Client: The target is a DUF2087 domain-containing protein from Spirochaetota: MTFMENVENLKTIVNSDGIIIRWPKKKEEKRAVLEYLITKFEKGCKYSELEVNLIIKKWHSFGDHSLLRRELYDAFLMDRSPDCSEYWVHETE

The starting design is a 73-residue minibinder: SILFLRILVAYYRAAVDDLRRGGDKEGYRESVEEAYRDLERRVAAAGGRLSEEARRKIEEANRLYRELVRLLQ

Modelled complex:
Amino acid sequence: MTFMENVENLKTIVNSDGIIIRWPKKKEEKRAVLEYLITKFEKGCKYSELEVNLIIKKWHSFGDHSLLRRELYDAFLMDRSPDCSEYWVHETE
Amino acid sequence: SILFLRILVAYYRAAVDDLRRGGDKEGYRESVEEAYRDLERRVAAAGGRLSEEARRKIEEANRLYRELVRLLQ
Repeated sequence: MTFMENVENLKTIVNSDGIIIRWPKKKEEKRAVLEYLITKFEKGCKYSELEVNLIIKKWHSFGDHSLLRRELYDAFLMDRSPDCSEYWVHETE
Repeated sequence: SILFLRILVAYYRAAVDDLRRGGDKEGYRESVEEAYRDLERRVAAAGGRLSEEARRKIEEANRLYRELVRLLQ
């Protein structure tokens, strides 16, 4: 239910190819974009920063992968090592 | 690693498709080259033997890279 509501918010932000075409201003829409974007990462995988960047670059078109990477971390959707050498999908117990 | 190669091939395929549809070249120029330099570094660091799967992925990435260079002219 909540996930489907977040997908509905994405209809004006994500194009027919699944590409995020803008970074929205509303907090709820930002969260929906990030929850969509994190689905492109595999749980249990460790990624380098370049690998994270390449995935984000594949799925958005407004040229700001650094913003999206920071937002995933700040939203507690993606974790990283202190030296940023490894990234992974945030794990809950 | 095979994870990097999967991610790279997926990115290059998407970039080729987007550029063939008239996508913006400026967003790809630096990114495509940066990723290829990282591929070259990783291949050199492997020191010789690569798994069959890794070799196939590298060949695919190389083919896609050459197409990207052409599309970015």

Where do they meet?

Consultant: Mostly along a helical stretch of the target, where hydrophobic Leu50, Leu54 and Ile55 lie among charged Glu51, Lys57 and Lys58. Target loops add Asp17, Lys46, Tyr47 and Ser48. The binder faces this site with its first two helices. All structures and binding outcomes here come from computation, not experiment.

Client: What does R21Q do?

Consultant: Arg21, on binder helix 1, forms a salt bridge with target Asp17. With glutamine there, computed binding goes down sharply. The mutant has no reliably predicted placement on the target. Glutamine can hydrogen-bond but is neutral, so the lost charge pair is a likely cause.

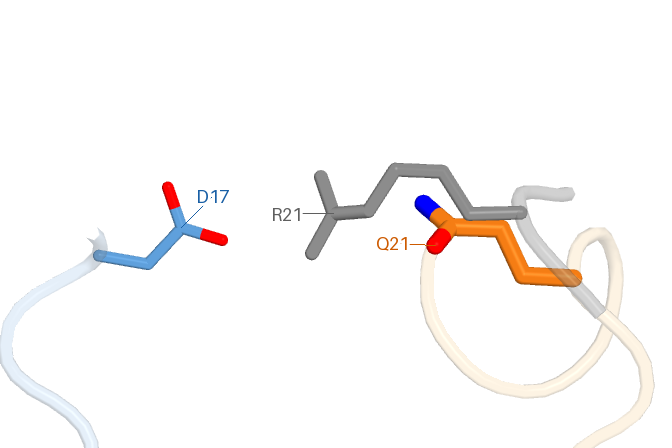
R21Q beside target Asp17, with the old side chain gray, the new one orange and the target residue blue. Only one of the repeated predictions is pictured each time, with dashes for its possible hydrogen bonds; the text counts only contacts that most of the models share.

Client: And I7E?

Consultant: Ile7, also on helix 1, nestles among target Tyr47, Glu51, Leu54 and Ile55. This mutant is expected to be a much weaker binder, and its docking is uncertain. Glutamate would put a negative charge in a largely hydrophobic spot beside another acid, which is probably costly.

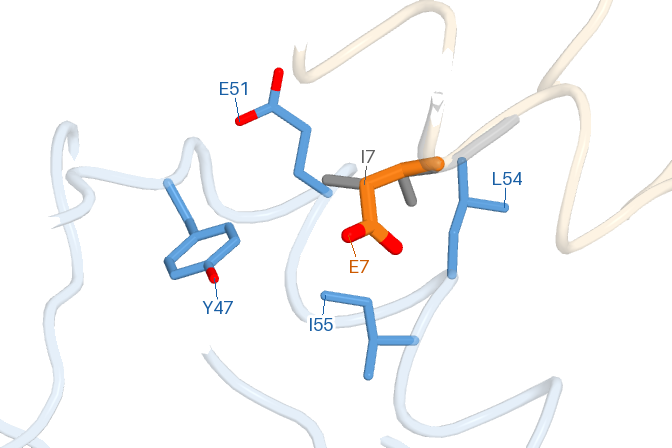
I7E overlaid on the earlier design's pose, with target Tyr47, Glu51, Leu54 and Ile55.

Client: What about E34A?

Consultant: Glu34, on binder helix 2, makes a salt bridge with target Lys57. Predicted affinity falls steeply, and no convincing complex emerges. Alanine has neither the charge nor the reach of glutamate, and either loss could matter.

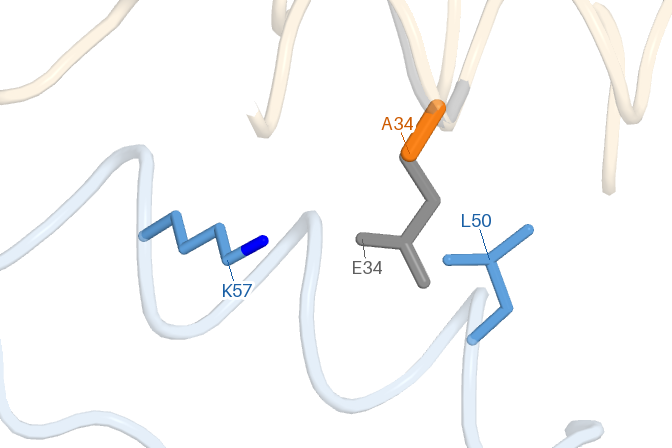
E34A superimposed on the earlier pose, near target Leu50 and Lys57.

Client: How does R21I fare?

Consultant: It replaces the arginine that pairs with target Asp17 with a branched hydrocarbon. The mutant is predicted to bind far worse, with no dependable docking. Since polar and hydrophobic neutral replacements both suffer, arginine's positive charge and length seem to be what count.

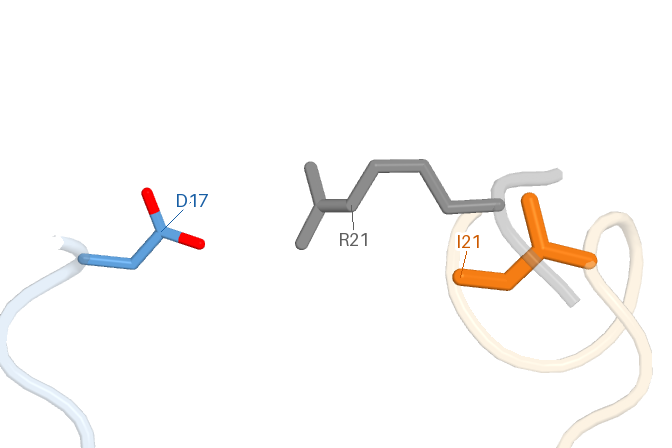
R21I next to target Asp17.

Client: What happens with Y11I?

Consultant: Tyr11, on helix 1, lies against target Leu54, Lys57 and Lys58. Computed binding goes down a long way, leaving the arrangement of the chains unclear. A broad ring can cover both a leucine and the hydrocarbon stems of lysines, which the shorter isoleucine probably cannot.

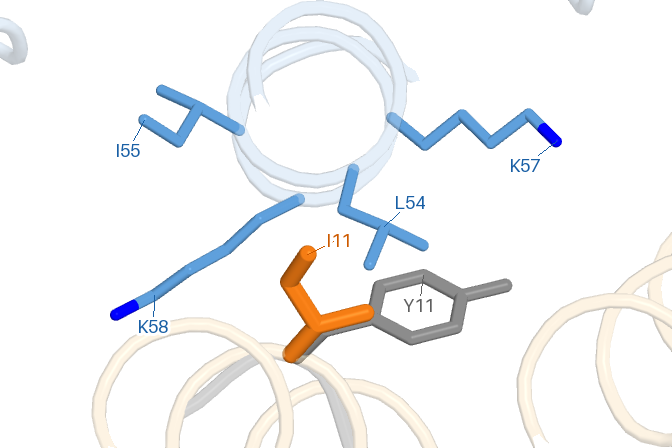
Y11I placed on the earlier pose, with target Leu54, Ile55, Lys57 and Lys58.

Client: And A14V?

Consultant: Ala14, a turn further along helix 1, touches target Lys58. Predicted affinity falls heavily. There is no trustworthy complex to inspect, but valine may crowd a close approach, and its branching suits a helix less well than alanine does.

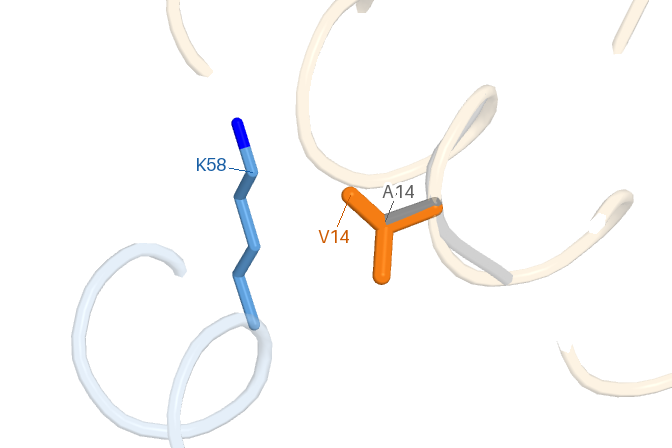
A14V overlaid on the earlier pose, beside target Lys58.

Client: What does I7Y give?

Consultant: It puts an aromatic ring where isoleucine meets target Tyr47, Glu51, Leu54 and Ile55. The mutant is predicted to bind much worse and cannot be placed with confidence. Tyrosine is plausibly too bulky for that space. The starting sequence remains the working design.

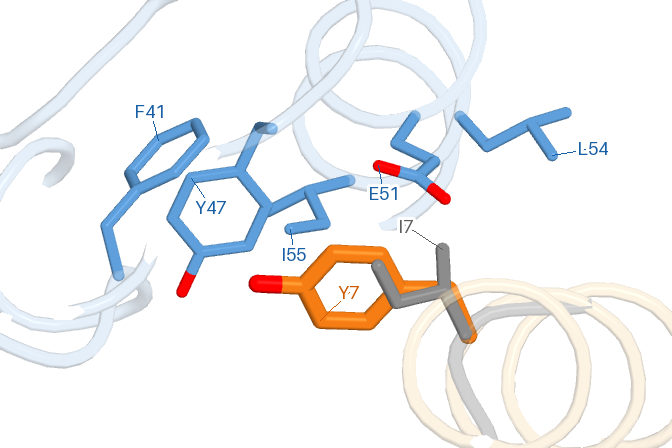
I7Y set on the earlier pose, among target Phe41, Tyr47, Glu51, Leu54 and Ile55.

Client: What about K57L?

Consultant: This is the binder's own Lys57, on helix 3, which has no consistent contact with the target. Computed binding goes up, and the mutant becomes the working design. Leu57 makes no lasting contact either, so the interface doesn't explain the gain. Leucine might stabilize the binder's fold, but that is a guess.

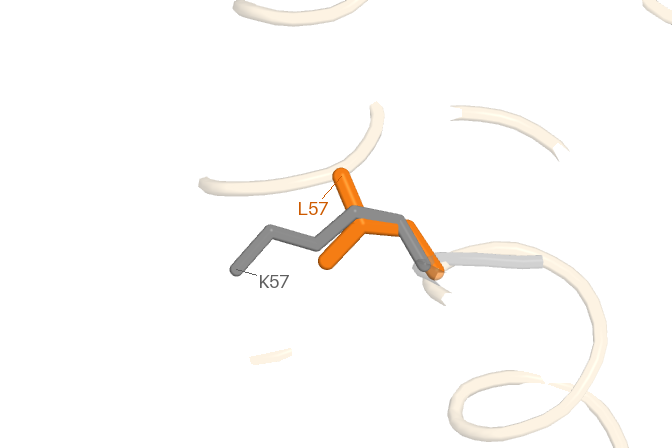
K57L on the binder, with no target residue near enough to draw.

Client: On that background, what does F4R do?

Consultant: Phe4, near the start of helix 1, rests against target Glu51. The mutant is expected to be a far weaker binder, with no well-defined position on the target. Although arginine could in principle pair with the glutamate, the fit of the phenyl ring appears to matter more.

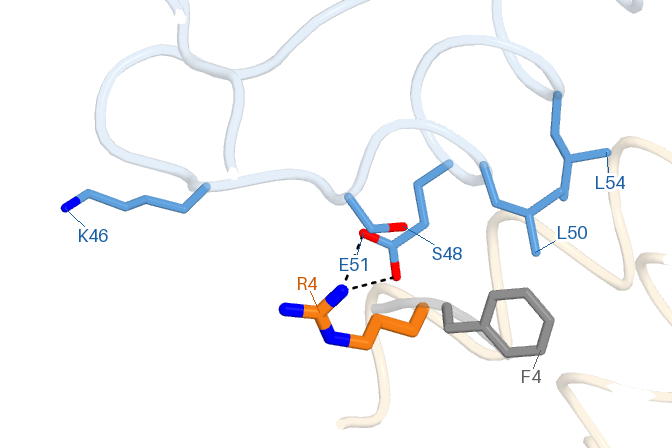
F4R with target Lys46, Ser48, Leu50, Glu51 and Leu54.

Client: And A35K?

Consultant: Ala35, on helix 2, sits against target Leu54. Predicted affinity falls sharply, and the docking becomes unreliable. A long lysine probably lacks room here, and it would bring positive charge near target Lys57.

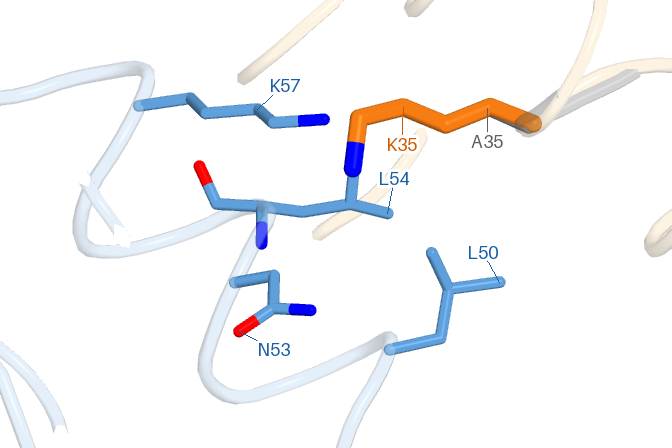
A35K superimposed on the earlier pose, with target Leu50, Asn53, Leu54 and Lys57.

Client: How about D38I?

Consultant: Asp38, on helix 2, touches target Leu50. Computed binding stays about the same, so the change is not kept. Ile38 still meets Leu50, but binder Ala35 loses target Leu54, and binder Arg42 loses its salt bridge to target Glu51. A better hydrophobic match may be cancelled by those losses.

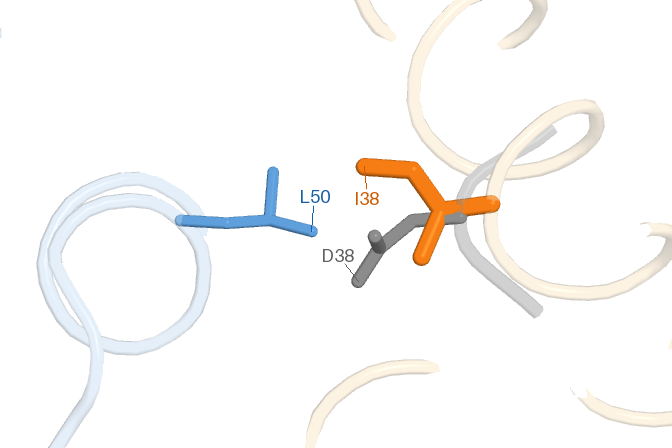
D38I beside target Leu50.

Client: What comes of I7V?

Consultant: It trims one carbon from the isoleucine lying among target Tyr47, Glu51, Leu54 and Ile55. The mutant is predicted to bind far worse. Val7 keeps Leu54 and Ile55 but no longer reaches Tyr47 or Glu51. Taken with the glutamate and tyrosine mutants, this suggests a need for a hydrophobic side chain of closely matched size.

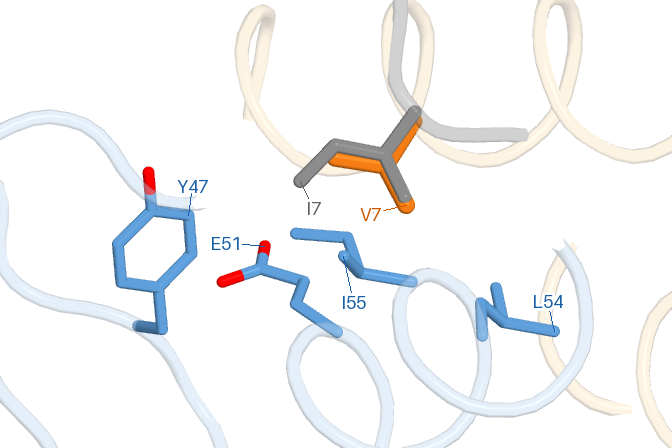
I7V among target Tyr47, Glu51, Leu54 and Ile55.

Client: And A14D?

Consultant: The alanine touching target Lys58 becomes an acid. Computed binding goes down steeply. Asp14 does form a salt bridge with Lys58, but binder Ser31 loses its hydrogen bond to target Lys57. As valine also fares badly, the position seems to need a very small residue, and a new charge pair doesn't make up for the disturbance.

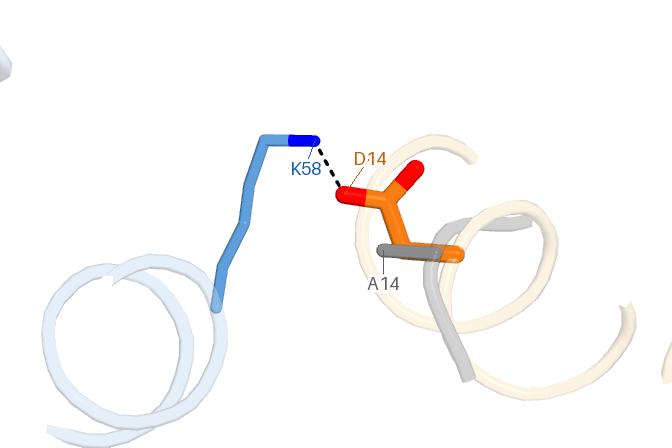
A14D next to target Lys58.

Client: What does A10S do?

Consultant: Ala10, on helix 1, also leans on target Lys58. Predicted affinity rises, and the change joins K57L in the working design. Ser10 hydrogen-bonds to Lys58. Its hydroxyl probably helps by giving the lysine a polar partner while adding little bulk.

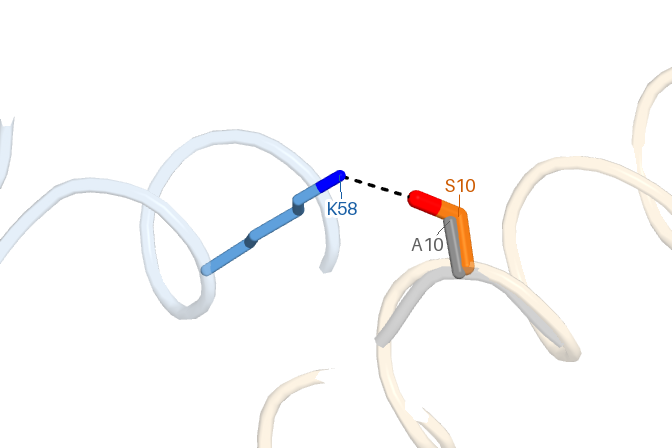
A10S beside target Lys58.

Client: And D38E?

Consultant: This lengthens the aspartate against target Leu50 by one methylene and keeps its charge. The mutant is expected to be a stronger binder, so D38E is carried forward too. Glu38 contacts the same leucine, which leaves the reason open. It may pack more comfortably, and glutamate generally favors helices more than aspartate does.

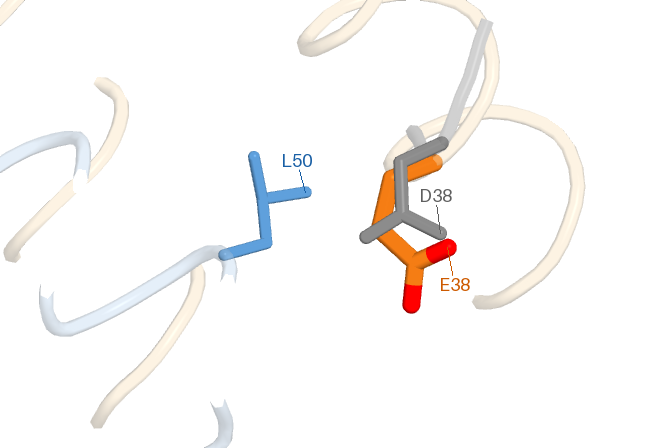
D38E next to target Leu50.

Client: What about S10W?

Consultant: It swaps the serine that hydrogen-bonds to target Lys58 for the largest side chain. Predicted affinity falls a long way. Trp10 touches target Ile55, Lys58 and Trp59, but the serine's hydrogen bond is gone, as is the one from binder Ser31 to target Lys57. The ring may gain surface at the price of shifting the binder.

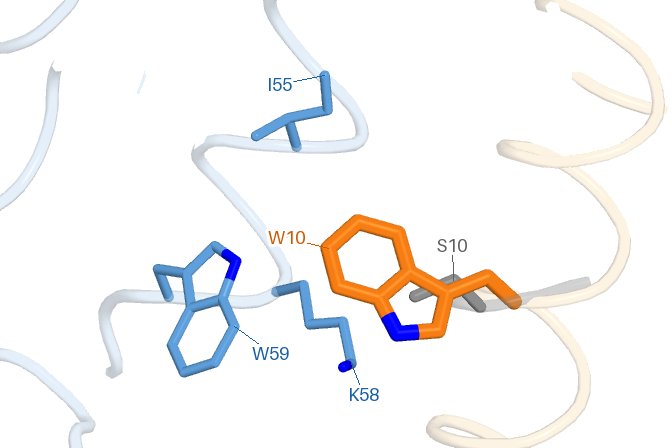
S10W with target Ile55, Lys58 and Trp59.

Client: How does F4W fare?

Consultant: It enlarges the ring resting on target Glu51. The mutant is predicted to bind much worse. Trp4 spreads over target Leu50, Glu51 and Leu54, and binder Tyr11 regains a contact with target Lys58 that the working design lacks. Yet binder Ser31 again loses its hydrogen bond to target Lys57, so extra bulk may alter how both helices sit.

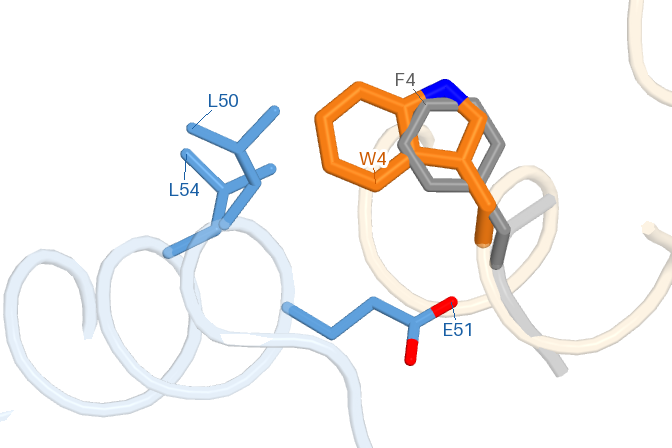
F4W with target Leu50, Glu51 and Leu54.

Client: And Y11D?

Consultant: In the working design, Tyr11 covers target Leu54 and Lys57. Computed binding goes down greatly, and no credible complex is predicted. Nearby lysines might attract aspartate, but as with isoleucine, losing the ring's broad surface probably dominates.

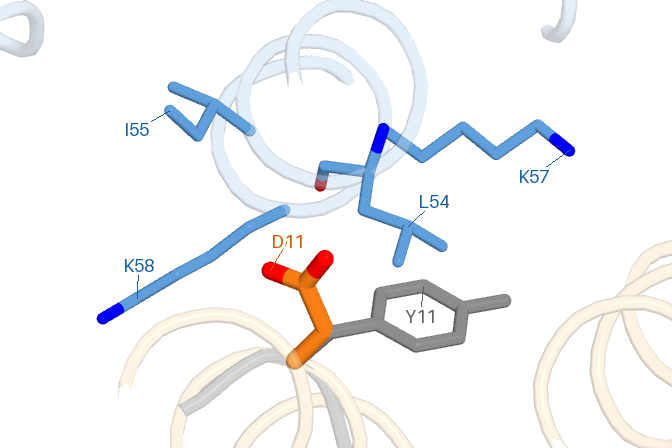
Y11D overlaid on the earlier pose, with target Leu54, Ile55, Lys57 and Lys58.

Client: Which design comes out best overall?

Consultant: The one carrying A10S, D38E and K57L. It is predicted to bind far better than the start, with a confidently modelled interface: SILFLRILVSYYRAAVDDLRRGGDKEGYRESVEEAYRELERRVAAAGGRLSEEARRLIEEANRLYRELVRLLQ

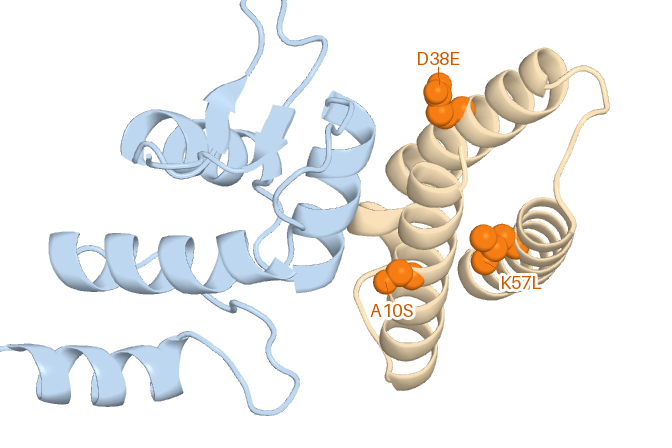
The whole final complex, with the target pale blue, the binder pale orange and the side chains changed by A10S, D38E and K57L as orange spheres.

Client: So what does this target want from a binder?

Consultant: The predictions favor a closely fitted hydrophobic center on helix 1: Ile7 among target Tyr47, Glu51, Leu54 and Ile55, Phe4 on target Glu51, and the Tyr11 ring across target Leu54 and Lys57. They favor small residues alongside it, with Ala14 and hydrogen-bonding Ser10 at target Lys58, and Ala35 at target Leu54.

Around that center they favor long, charged side chains. Binder Arg21 pairs with target Asp17, while Glu34 and Glu38 both end up against target Leu50, so Glu34's initial salt bridge may not be its whole value. Binder Leu3, Ser31 and Arg42 meet target Tyr47, Lys57 and Glu51 respectively, though no mutant tests them directly. Away from the interface, leucine is preferred to lysine at binder position 57.

The predictions argue against neutralizing Arg21, cutting back Glu34, resizing Ile7, replacing the rings at 4 and 11, or adding bulk at 10, 14 and 35. They also discourage buying new contacts at the expense of existing ones, since each mutant seen to lose the Ser31 hydrogen bond has much lower predicted affinity despite what it gains.